Editing an antibody Fv against a stress-response A/B barrel protein

The target is a stress-response A/B barrel domain-containing protein from Tremellomycetes.

Target sequence: MGKIIHIVLWKLKGNHEVAKEAISALYKVPGAESMKLGPPLIDARAKGFNWGLYSVFSSSEALQKYAVSEEHVKVVENNVKPNIEDILAYDFELDA

Starting Fv, numbered sequentially along each chain: VH: EVQLVQSGAEVKKPGESLKISCKGSGYKFTFYEIHWVRQAPGQRLEWMGSIDAFNGRPAYNQKFKDRFVFSLDTSVSTAYLQISSLKAEDTAVYYCARAFAYLLKYWGQGTTVTVSS VL: DIQMTQSPSSVSASVGDRVTITCSASQGSRYTLNWYQQKPGKAPKLLIYHVDSLQSGVPSRFSGSGSGTDFTLTISSLQPEDFATYYCQYNYYGPFTFGGGTKLEIK

Computed backbone of the complex, before any changes:
């Protein structure tokens, strides 16, 4: 089984700099091999999504364990959901 | 305490419609998904689909795409399952469940639907 | 489509017995498996998620194991309150697939 690329796009609400800082709490959640947050390079193509996550997991099992972990759930509840108005998640297997 | 309270039992005739409610409490309703699961008498559990309470987007099991509609009223923390053109085979207990990361931890008590002539 | 086969369909056992229930998938997958307990007239209750992780509040006599296509729920010392039907469920981003159930009866 190959690595999983976990992509999440958000539409931020409220003060965007406050939202980005709050969402950065995801960096402290263990489980990913790597994780990066950033803006779209081209706003016109982004369909209103204005903040993104790229992350890599060693397996589907690792991604699922991360997703249900208490650390992740707390960050989503406290830092992510309050600062967004929309979310799109798109996962795929690298080198499948 | 997380609770999901469903509307009461329904007895209906074929061709009628109904709407089951599922009211959530003890949590931030818009932060989670509501999933619908049915269980016909003596049968296994059957996943019908879900609705994301954050954005209102439903996802349906292919089997339930045409006569089953999920909806929300977030002002009262309530999800709905609407079934139209009822058939005898729709006789079942219908459950709502709150999910995070694809785990169905919290379940409503179930709504018994009987469809008979 | 992944089909789930549970066995046995029913089992009768005494208080204190070790009980094992199995769930087999029609093909191996990168997804994991959950176990639920359902008592008559009640909603299902999550017992075990991701094969072997015990849900909070579930007694430690319940355990899960398995990999690939074959998964097991074990009750190490059966108690009277464990009378119920047990379902496995493949954990995927939908559609979810439930096993056919195993009815556990206490002698």
């Amino acid at each position: 089984m190959g690595k999983i690329i976990h992509i999440v796009l958000w539409k931020l609400k409220g003060n965007h700099e406050v939202a980005k800082e709050a969402i950065s709490a995801l960096y402290k959640v263990p489980g990913a091999e790597s994780m990066k947050l950033g803006p779209p390079l081209i706003d016109a193509r982004a369909k209103g999504f204005n903040w993104g996550l790229y992350s890599v997991f060693s397996s589907s099992e690792a991604l699922q364990k991360y997703a249900v972990s208490e650390e992740h759930v707390k960050v989503v509840e406290n830092n992510v959901k309050p600062n967004i108005e929309d979310i799109l998640a798109y996962d795929f297997e690298l080198d499948a | 305490e997380v609770q999901l309270v469903q509307s009461g039992a329904e007895v209906k005739k074929p061709g009628e419609s109904l709407k089951i409610s599922c009211k959530g409490s003890g949590y931030k309703f818009t932060f989670y998904e509501i999933h619908w699961v049915r269980q016909a008498p003596g049968q296994r559990l059957e996943w019908m689909g879900s609705i994301d309470a954050f954005n209102g987007r439903p996802a349906y099991n292919q089997k339930f795409k045409d006569r089953f509609v999920f909806s929300l009223d977030t002002s009262v923390s309530t999800a709905y399952l609407q079934i139209s053109s009822l058939k005898a085979e729709d006789t079942a207990v219908y459950y709502c469940a709150r999910a995070f990361a694809y785990l169905l931890k919290y379940w409503g008590q179930g709504t018994t639907v009987t469809v008979s002539s | 489509d992944i089909q789930m086969t549970q066995s046995p369909s029913s089992v009768s056992a005494s208080v204190g017995d070790r009980v094992t229930i199995t769930c087999s998938a029609s093909q191996g997958s990168r997804y994991t498996l959950n176990w639920y307990q359902q008592k008559p007239g009640k909603a299902p209750k999550l017992l075990i998620y991701h094969v072997d992780s015990l849900q909070s509040g579930v007694p430690s006599r319940f355990s899960g194991s398995g990999s690939g296509t074959d998964f097991t729920l074990t009750i190490s010392s059966l108690q009277p309150e464990d009378f119920a039907t047990y379902y496995c469920q493949y954990n995927y981003y939908g559609p979810f697939t439930f096993g056919g159930g195993t009815k556990l009866e206490i002698k």

Every structure and binding effect described here is computed rather than measured.

Round 1. The starting design, our first lead, receives heavy-chain Y32R and L103I with light-chain S29V and R30D. Heavy-chain Tyr32 hydrogen-bonds to target Glu77, and Leu103 rests against target Val68. Light-chain Ser29 grazes target Met1, while Arg30 contacts the target's Met1 and Ser60 and forms a salt bridge with its Glu93. The variant is predicted to bind far worse and is dropped. It cannot be placed reliably on the target. Putting an aspartate near target Glu93 may cause repulsion, but any of the edits could contribute.

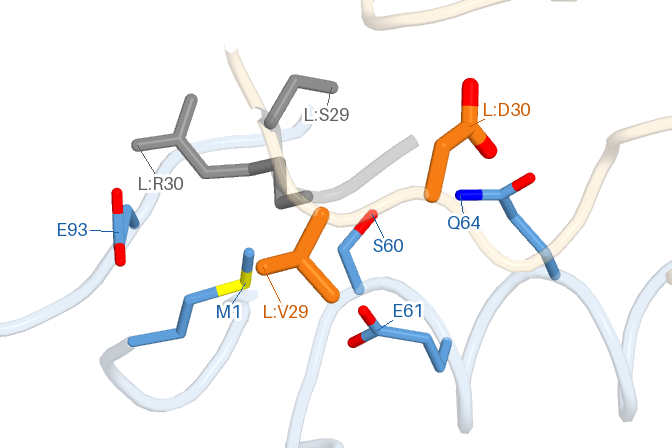
Light-chain R30D and S29V, overlaid on the earlier pose near target Met1, Ser60 and Glu93, with old side chains gray, new ones orange and target residues blue. The close-ups each come from a single predicted structure, whose polar contacts are dashed; the text goes by what most predictions agree on, which may be fewer bonds.

Round 2. Light-chain Y93K changes a CDR-L3 tyrosine that only brushes target Leu63 and Asp91. Predicted binding is about the same, so the tyrosine stays. Lysine finds no lasting contact, suggesting that this position contributes little in the current lead.

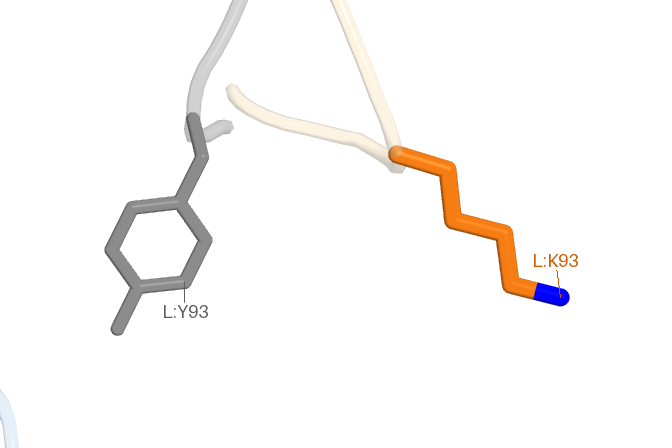
Light-chain Y93K, with the old binder overlaid on the new pose and no target residue close enough to draw.

Round 3. Heavy-chain L104I alters a CDR-H3 residue with no stable target contact. The edit is predicted to strengthen binding and joins the current lead. Isoleucine makes no stable contact either, so the contacts do not explain the gain. Its branching near the backbone might help shape the loop.

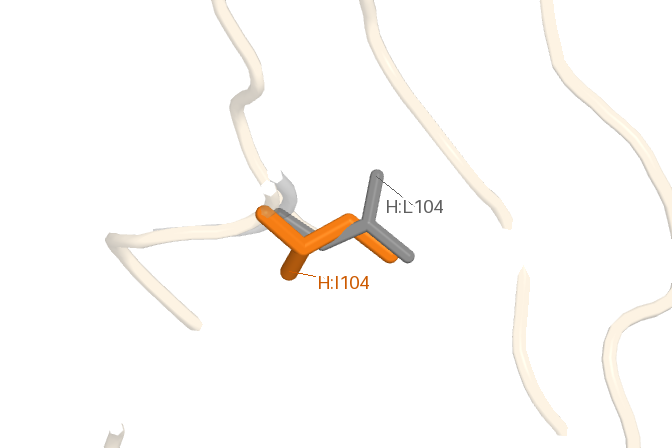
Heavy-chain L104I, with no target residue close enough to draw.

Round 4. Heavy-chain F54R, F100V and A101V come with light-chain Y31S. In the heavy chain, Phe54 of CDR-H2 lies across target Lys81 and Ile84 through Ile87, Phe100 covers target His72, Val73 and Val76, and Ala101 meets target Ala67. Light-chain Tyr31 skims target Gln64. By the score the result is far inferior, and it is discarded. Heavy-chain Arg54 only grazes its patch and Val100 retains just target Val73, which Val101 also reaches. Heavy-chain Phe31 and Leu103 lose their packing on target Glu77 and Val68, respectively. Removing the broad aromatic rings plausibly loosens the fit, though no edit is isolated.

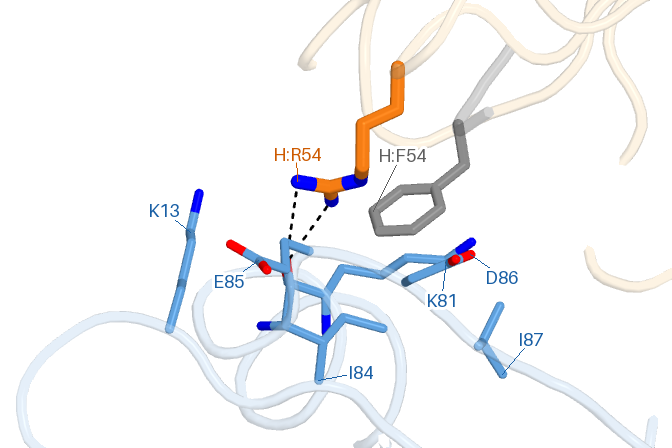
Heavy-chain F54R beside target Lys81 and Ile84 through Ile87.

Round 5. This round combines heavy-chain F31R, A101Y and L103W with light-chain T32L. Heavy-chain Phe31, in CDR-H1, sits against target Glu77, Lys81 and Pro82. The other original residues touch Ala67, Val68 and Gln64, respectively, on a target helix. Together the edits are predicted to weaken binding greatly, and none is kept. No dependable bound structure emerges. Larger side chains may crowd the helix, and losing the phenylalanine could also matter.

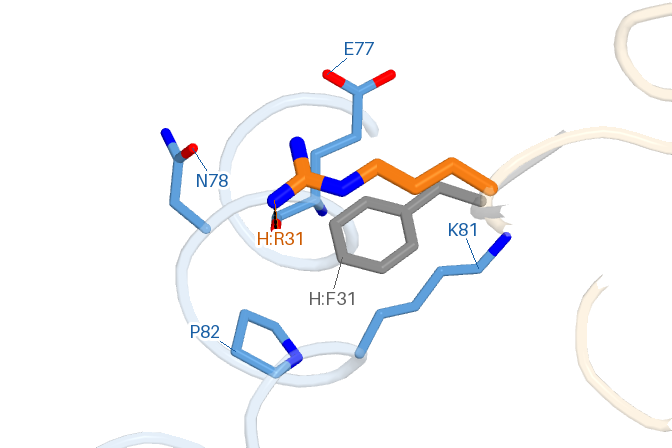
Heavy-chain F31R near target Glu77, Asn78, Lys81 and Pro82.

Round 6. Heavy-chain F54K, alone, replaces the ring covering target Lys81 and Ile84 through Ile87. Binding is predicted to be far worse, so Phe54 stays. The variant has no convincing placement on the target. Although lysine might seem suited to target Glu85 and Asp86, this patch appears to prefer a flat packing surface to a flexible, charged chain.

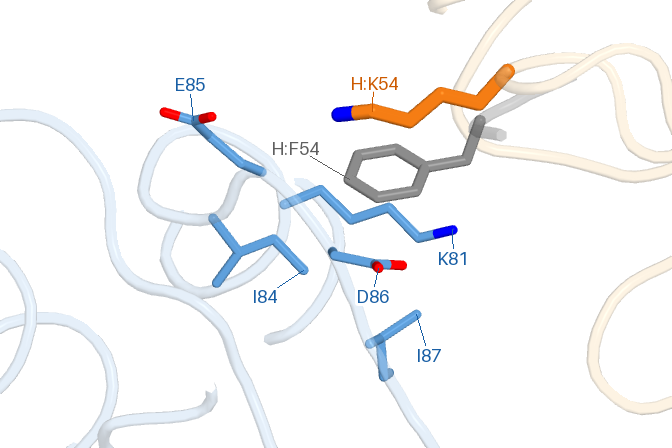
Heavy-chain F54K with target Lys81 and Ile84 through Ile87.

Round 7. Heavy-chain F31Y adds a hydroxyl to the ring facing target Glu77, Lys81 and Pro82. The score is essentially unchanged, and the edit is not adopted. Tyrosine still lies against target Glu77 and Lys81, though no longer Pro82, so the two rings seem to do much the same job.

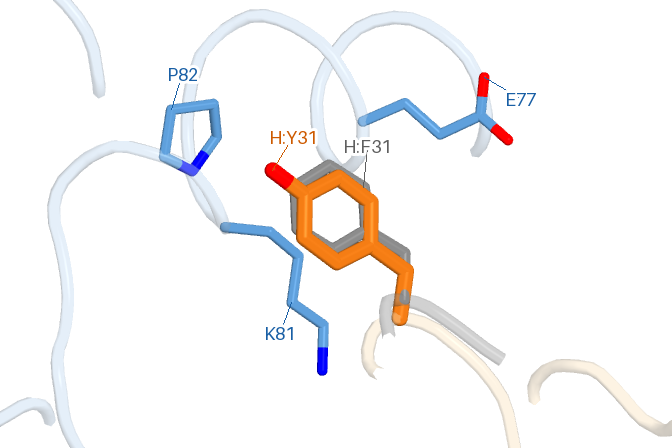
Heavy-chain F31Y beside target Glu77, Lys81 and Pro82.

Round 8. Light-chain T32S removes a methyl group from a CDR-L1 residue resting on target Gln64. The variant is predicted to bind about equally well, leaving the current lead in place. Serine hydrogen-bonds to that glutamine, perhaps making up for the lost packing.

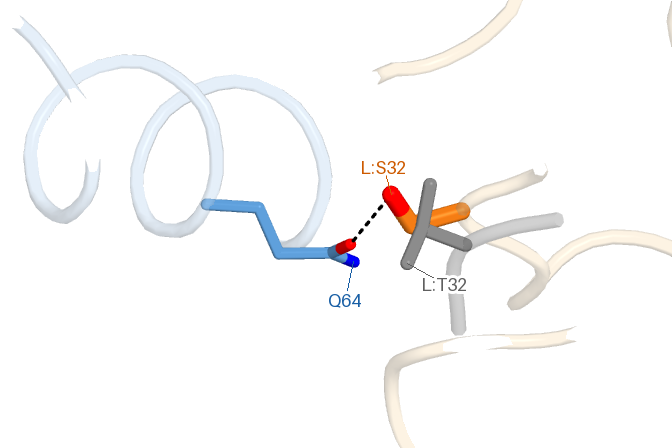
Light-chain T32S next to target Gln64.

Round 9. Heavy-chain F54H, A101L and L103R are joined by light-chain T32H. Heavy-chain Phe54 covers the patch around target Ile84, while the other original residues meet target Ala67, Val68 and Gln64. Predicted binding weakens sharply, and the set is rejected. The modelled complex is too uncertain to read contacts from. As in round 5, extra bulk along the helix is a possible cause, here alongside a smaller, more polar ring at heavy-chain position 54.

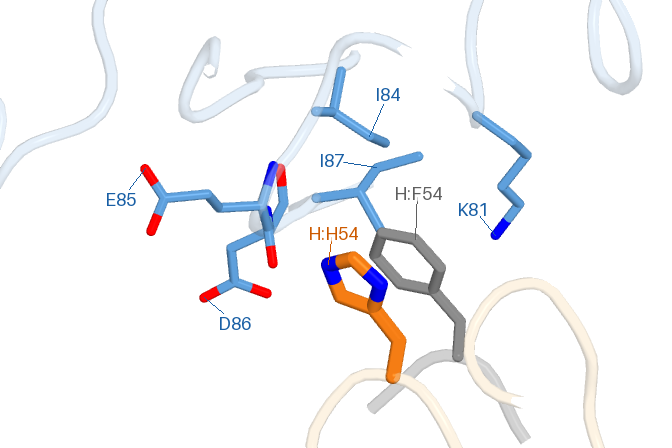
Heavy-chain F54H near target Lys81 and Ile84 through Ile87.

Round 10. Heavy-chain F31Y and R57Y accompany light-chain R30G and N91M. Heavy-chain Phe31 contacts target Glu77, Lys81 and Pro82, and Arg57 forms a salt bridge with target Asp86. Light-chain Arg30 now has a backbone hydrogen bond with target Gln64, while Asn91 has no steady partner. The combination is superior by the score and becomes the current lead. Heavy-chain Tyr31 preserves the ring's contacts, Tyr57 gives up the salt bridge, and light-chain Gly30 and Met91 only brush the target. Elsewhere, heavy-chain Ala101 gains a backbone hydrogen bond with target Gln64, and light-chain Tyr31 settles against target Ser60 and Gln64. The loops may fit the helix better, but no single edit can take the credit.

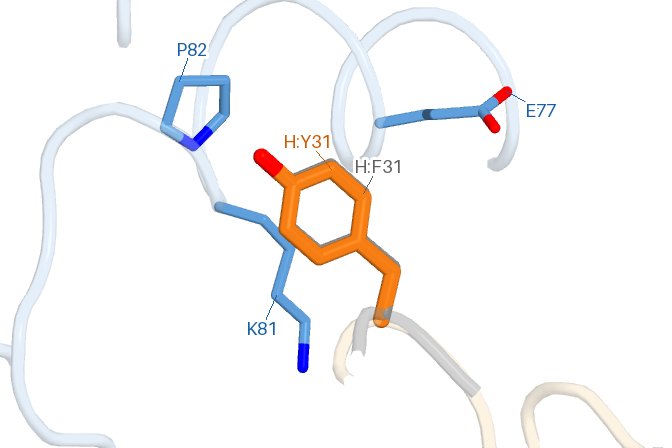
Heavy-chain F31Y with target Glu77, Lys81 and Pro82.

Round 11. Heavy-chain Y31R replaces the new tyrosine lying against target Glu77, Lys81 and Pro82. It is predicted to weaken binding greatly, so tyrosine remains. Arginine keeps those contacts and even adds a backbone hydrogen bond with target Lys81, which leaves the loss unexplained by contacts. A positive charge beside that lysine may be less welcome than either aromatic ring.

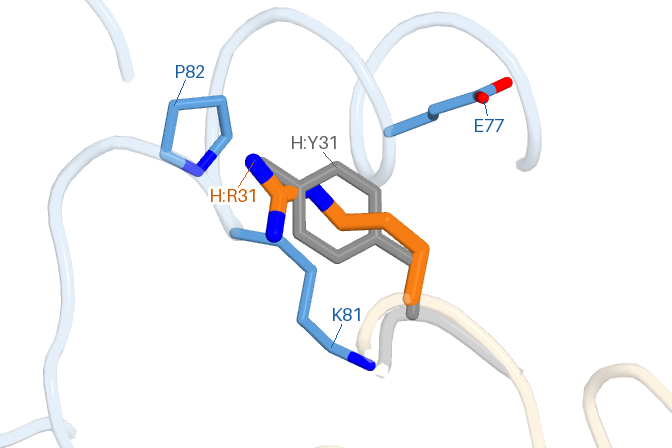
Heavy-chain Y31R beside target Glu77, Lys81 and Pro82.

Round 12. Light-chain T32S returns, with the threonine still resting on target Gln64. The variant is predicted to bind better and becomes the current lead. Serine only skims the glutamine, but light-chain Tyr93 gains a hydrogen bond to target Ser60. Since the same edit is neutral in round 8, its benefit seems to depend on the round 10 changes, perhaps by letting neighboring loops settle differently.

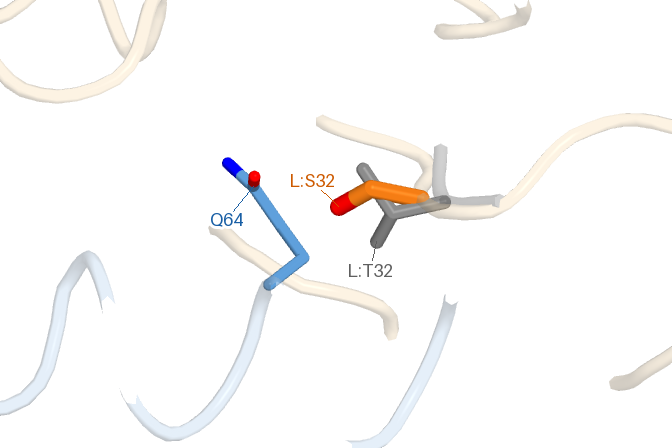
Light-chain T32S beside target Gln64.

Round 13. Heavy-chain Y32V changes the CDR-H1 tyrosine that hydrogen-bonds to target Glu77. The variant is far inferior by the score and is set aside. Valine makes no lasting contact, and packing on target Ile87, His72 and Val68 is lost elsewhere. The tyrosine's reach and hydroxyl probably help position the wider interface.

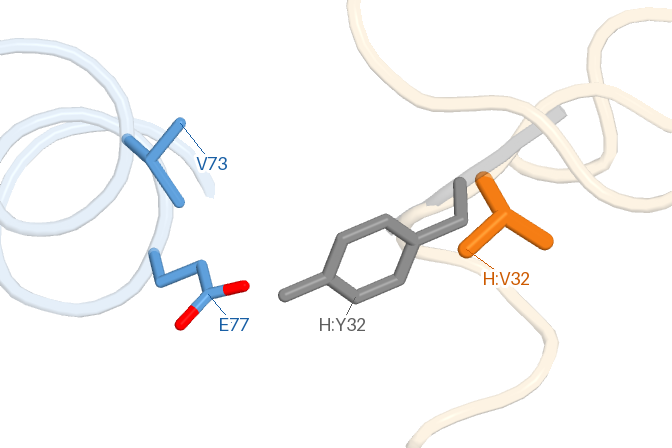
Heavy-chain Y32V near target Val73 and Glu77.

Round 14. Heavy-chain A101V enlarges the CDR-H3 alanine that touches target Ala67 and has a backbone hydrogen bond with target Gln64. Much weaker binding is predicted, and alanine is retained. Valine still meets target Ala67, but the backbone bond disappears, as does the bond from light-chain Tyr93 to target Ser60. A branched side chain likely keeps the loop from sitting close to the helix.

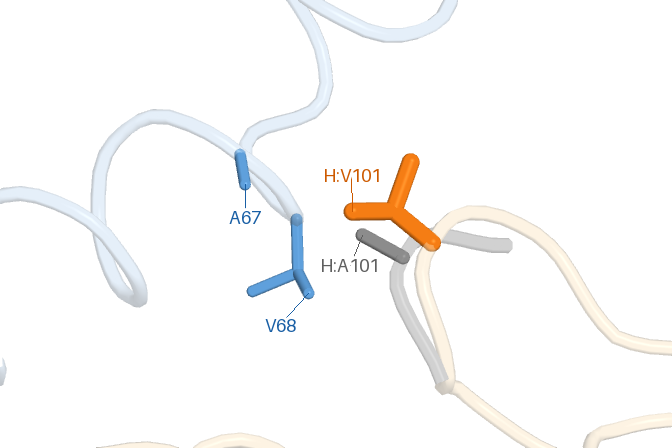
Heavy-chain A101V next to target Ala67 and Val68.

Round 15. Heavy-chain F54W and L103I are paired with light-chain Y31W and Y93K. The original heavy-chain residues cover the target's Ile84 patch and Val68. Both light-chain tyrosines contact target Ser60, with Tyr31 also on target Gln64. This design is predicted to bind far worse and is not kept. With no trustworthy complex, the cause is uncertain. The tryptophans may be too large, and Y93K, neutral in round 2, now removes a hydrogen-bonding residue.

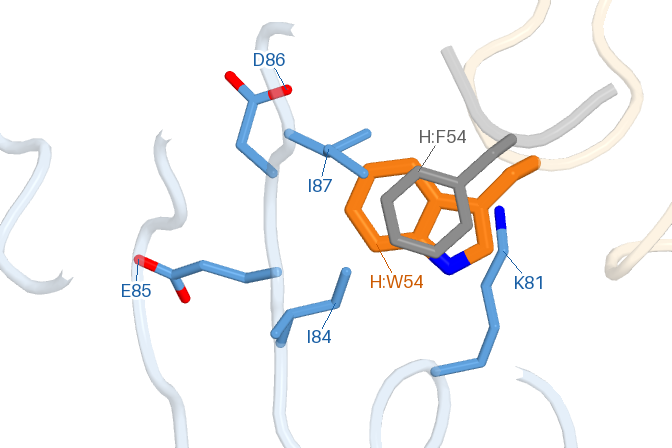
Heavy-chain F54W with target Lys81 and Ile84 through Ile87.

The best design is the lead from round 12, carrying heavy-chain F31Y, R57Y and L104I and light-chain R30G, T32S and N91M. It is predicted to bind far better than the start, and its interface is modelled with confidence.

Final Fv: VH: EVQLVQSGAEVKKPGESLKISCKGSGYKFTYYEIHWVRQAPGQRLEWMGSIDAFNGYPAYNQKFKDRFVFSLDTSVSTAYLQISSLKAEDTAVYYCARAFAYLIKYWGQGTTVTVSS VL: DIQMTQSPSSVSASVGDRVTITCSASQGSGYSLNWYQQKPGKAPKLLIYHVDSLQSGVPSRFSGSGSGTDFTLTISSLQPEDFATYYCQYMYYGPFTFGGGTKLEIK

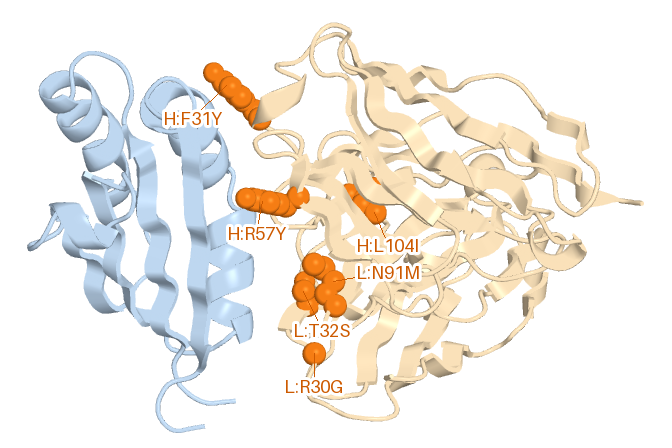
The final complex, with the target pale blue, the binder pale orange and side chains that differ from the start as orange spheres.

Against this target, the predictions favor an interface rich in aromatic residues. In the heavy chain, that means Phe or Tyr at 31 against target Glu77 and Lys81, Tyr32 hydrogen-bonded to target Glu77, Phe54 across target Ile84 through Ile87, and Phe100 over target His72, Val73 and Val76.

Along the target helix from Ser60 to Val68, they favor a close fit: small heavy-chain Ala101, hydrophobic heavy-chain Leu103, and light-chain Tyr31, Tyr49, His50 and Tyr93 for packing and hydrogen bonds. Heavy-chain Ile104 and, in the later background, light-chain Ser32 appear to help indirectly.

The predictions argue against positive charge at heavy-chain 31 or 54, a short nonpolar residue at heavy-chain 32, and added bulk at heavy-chain 101. The salt bridge to target Asp86 appears dispensable, at least when contacts along the helix improve.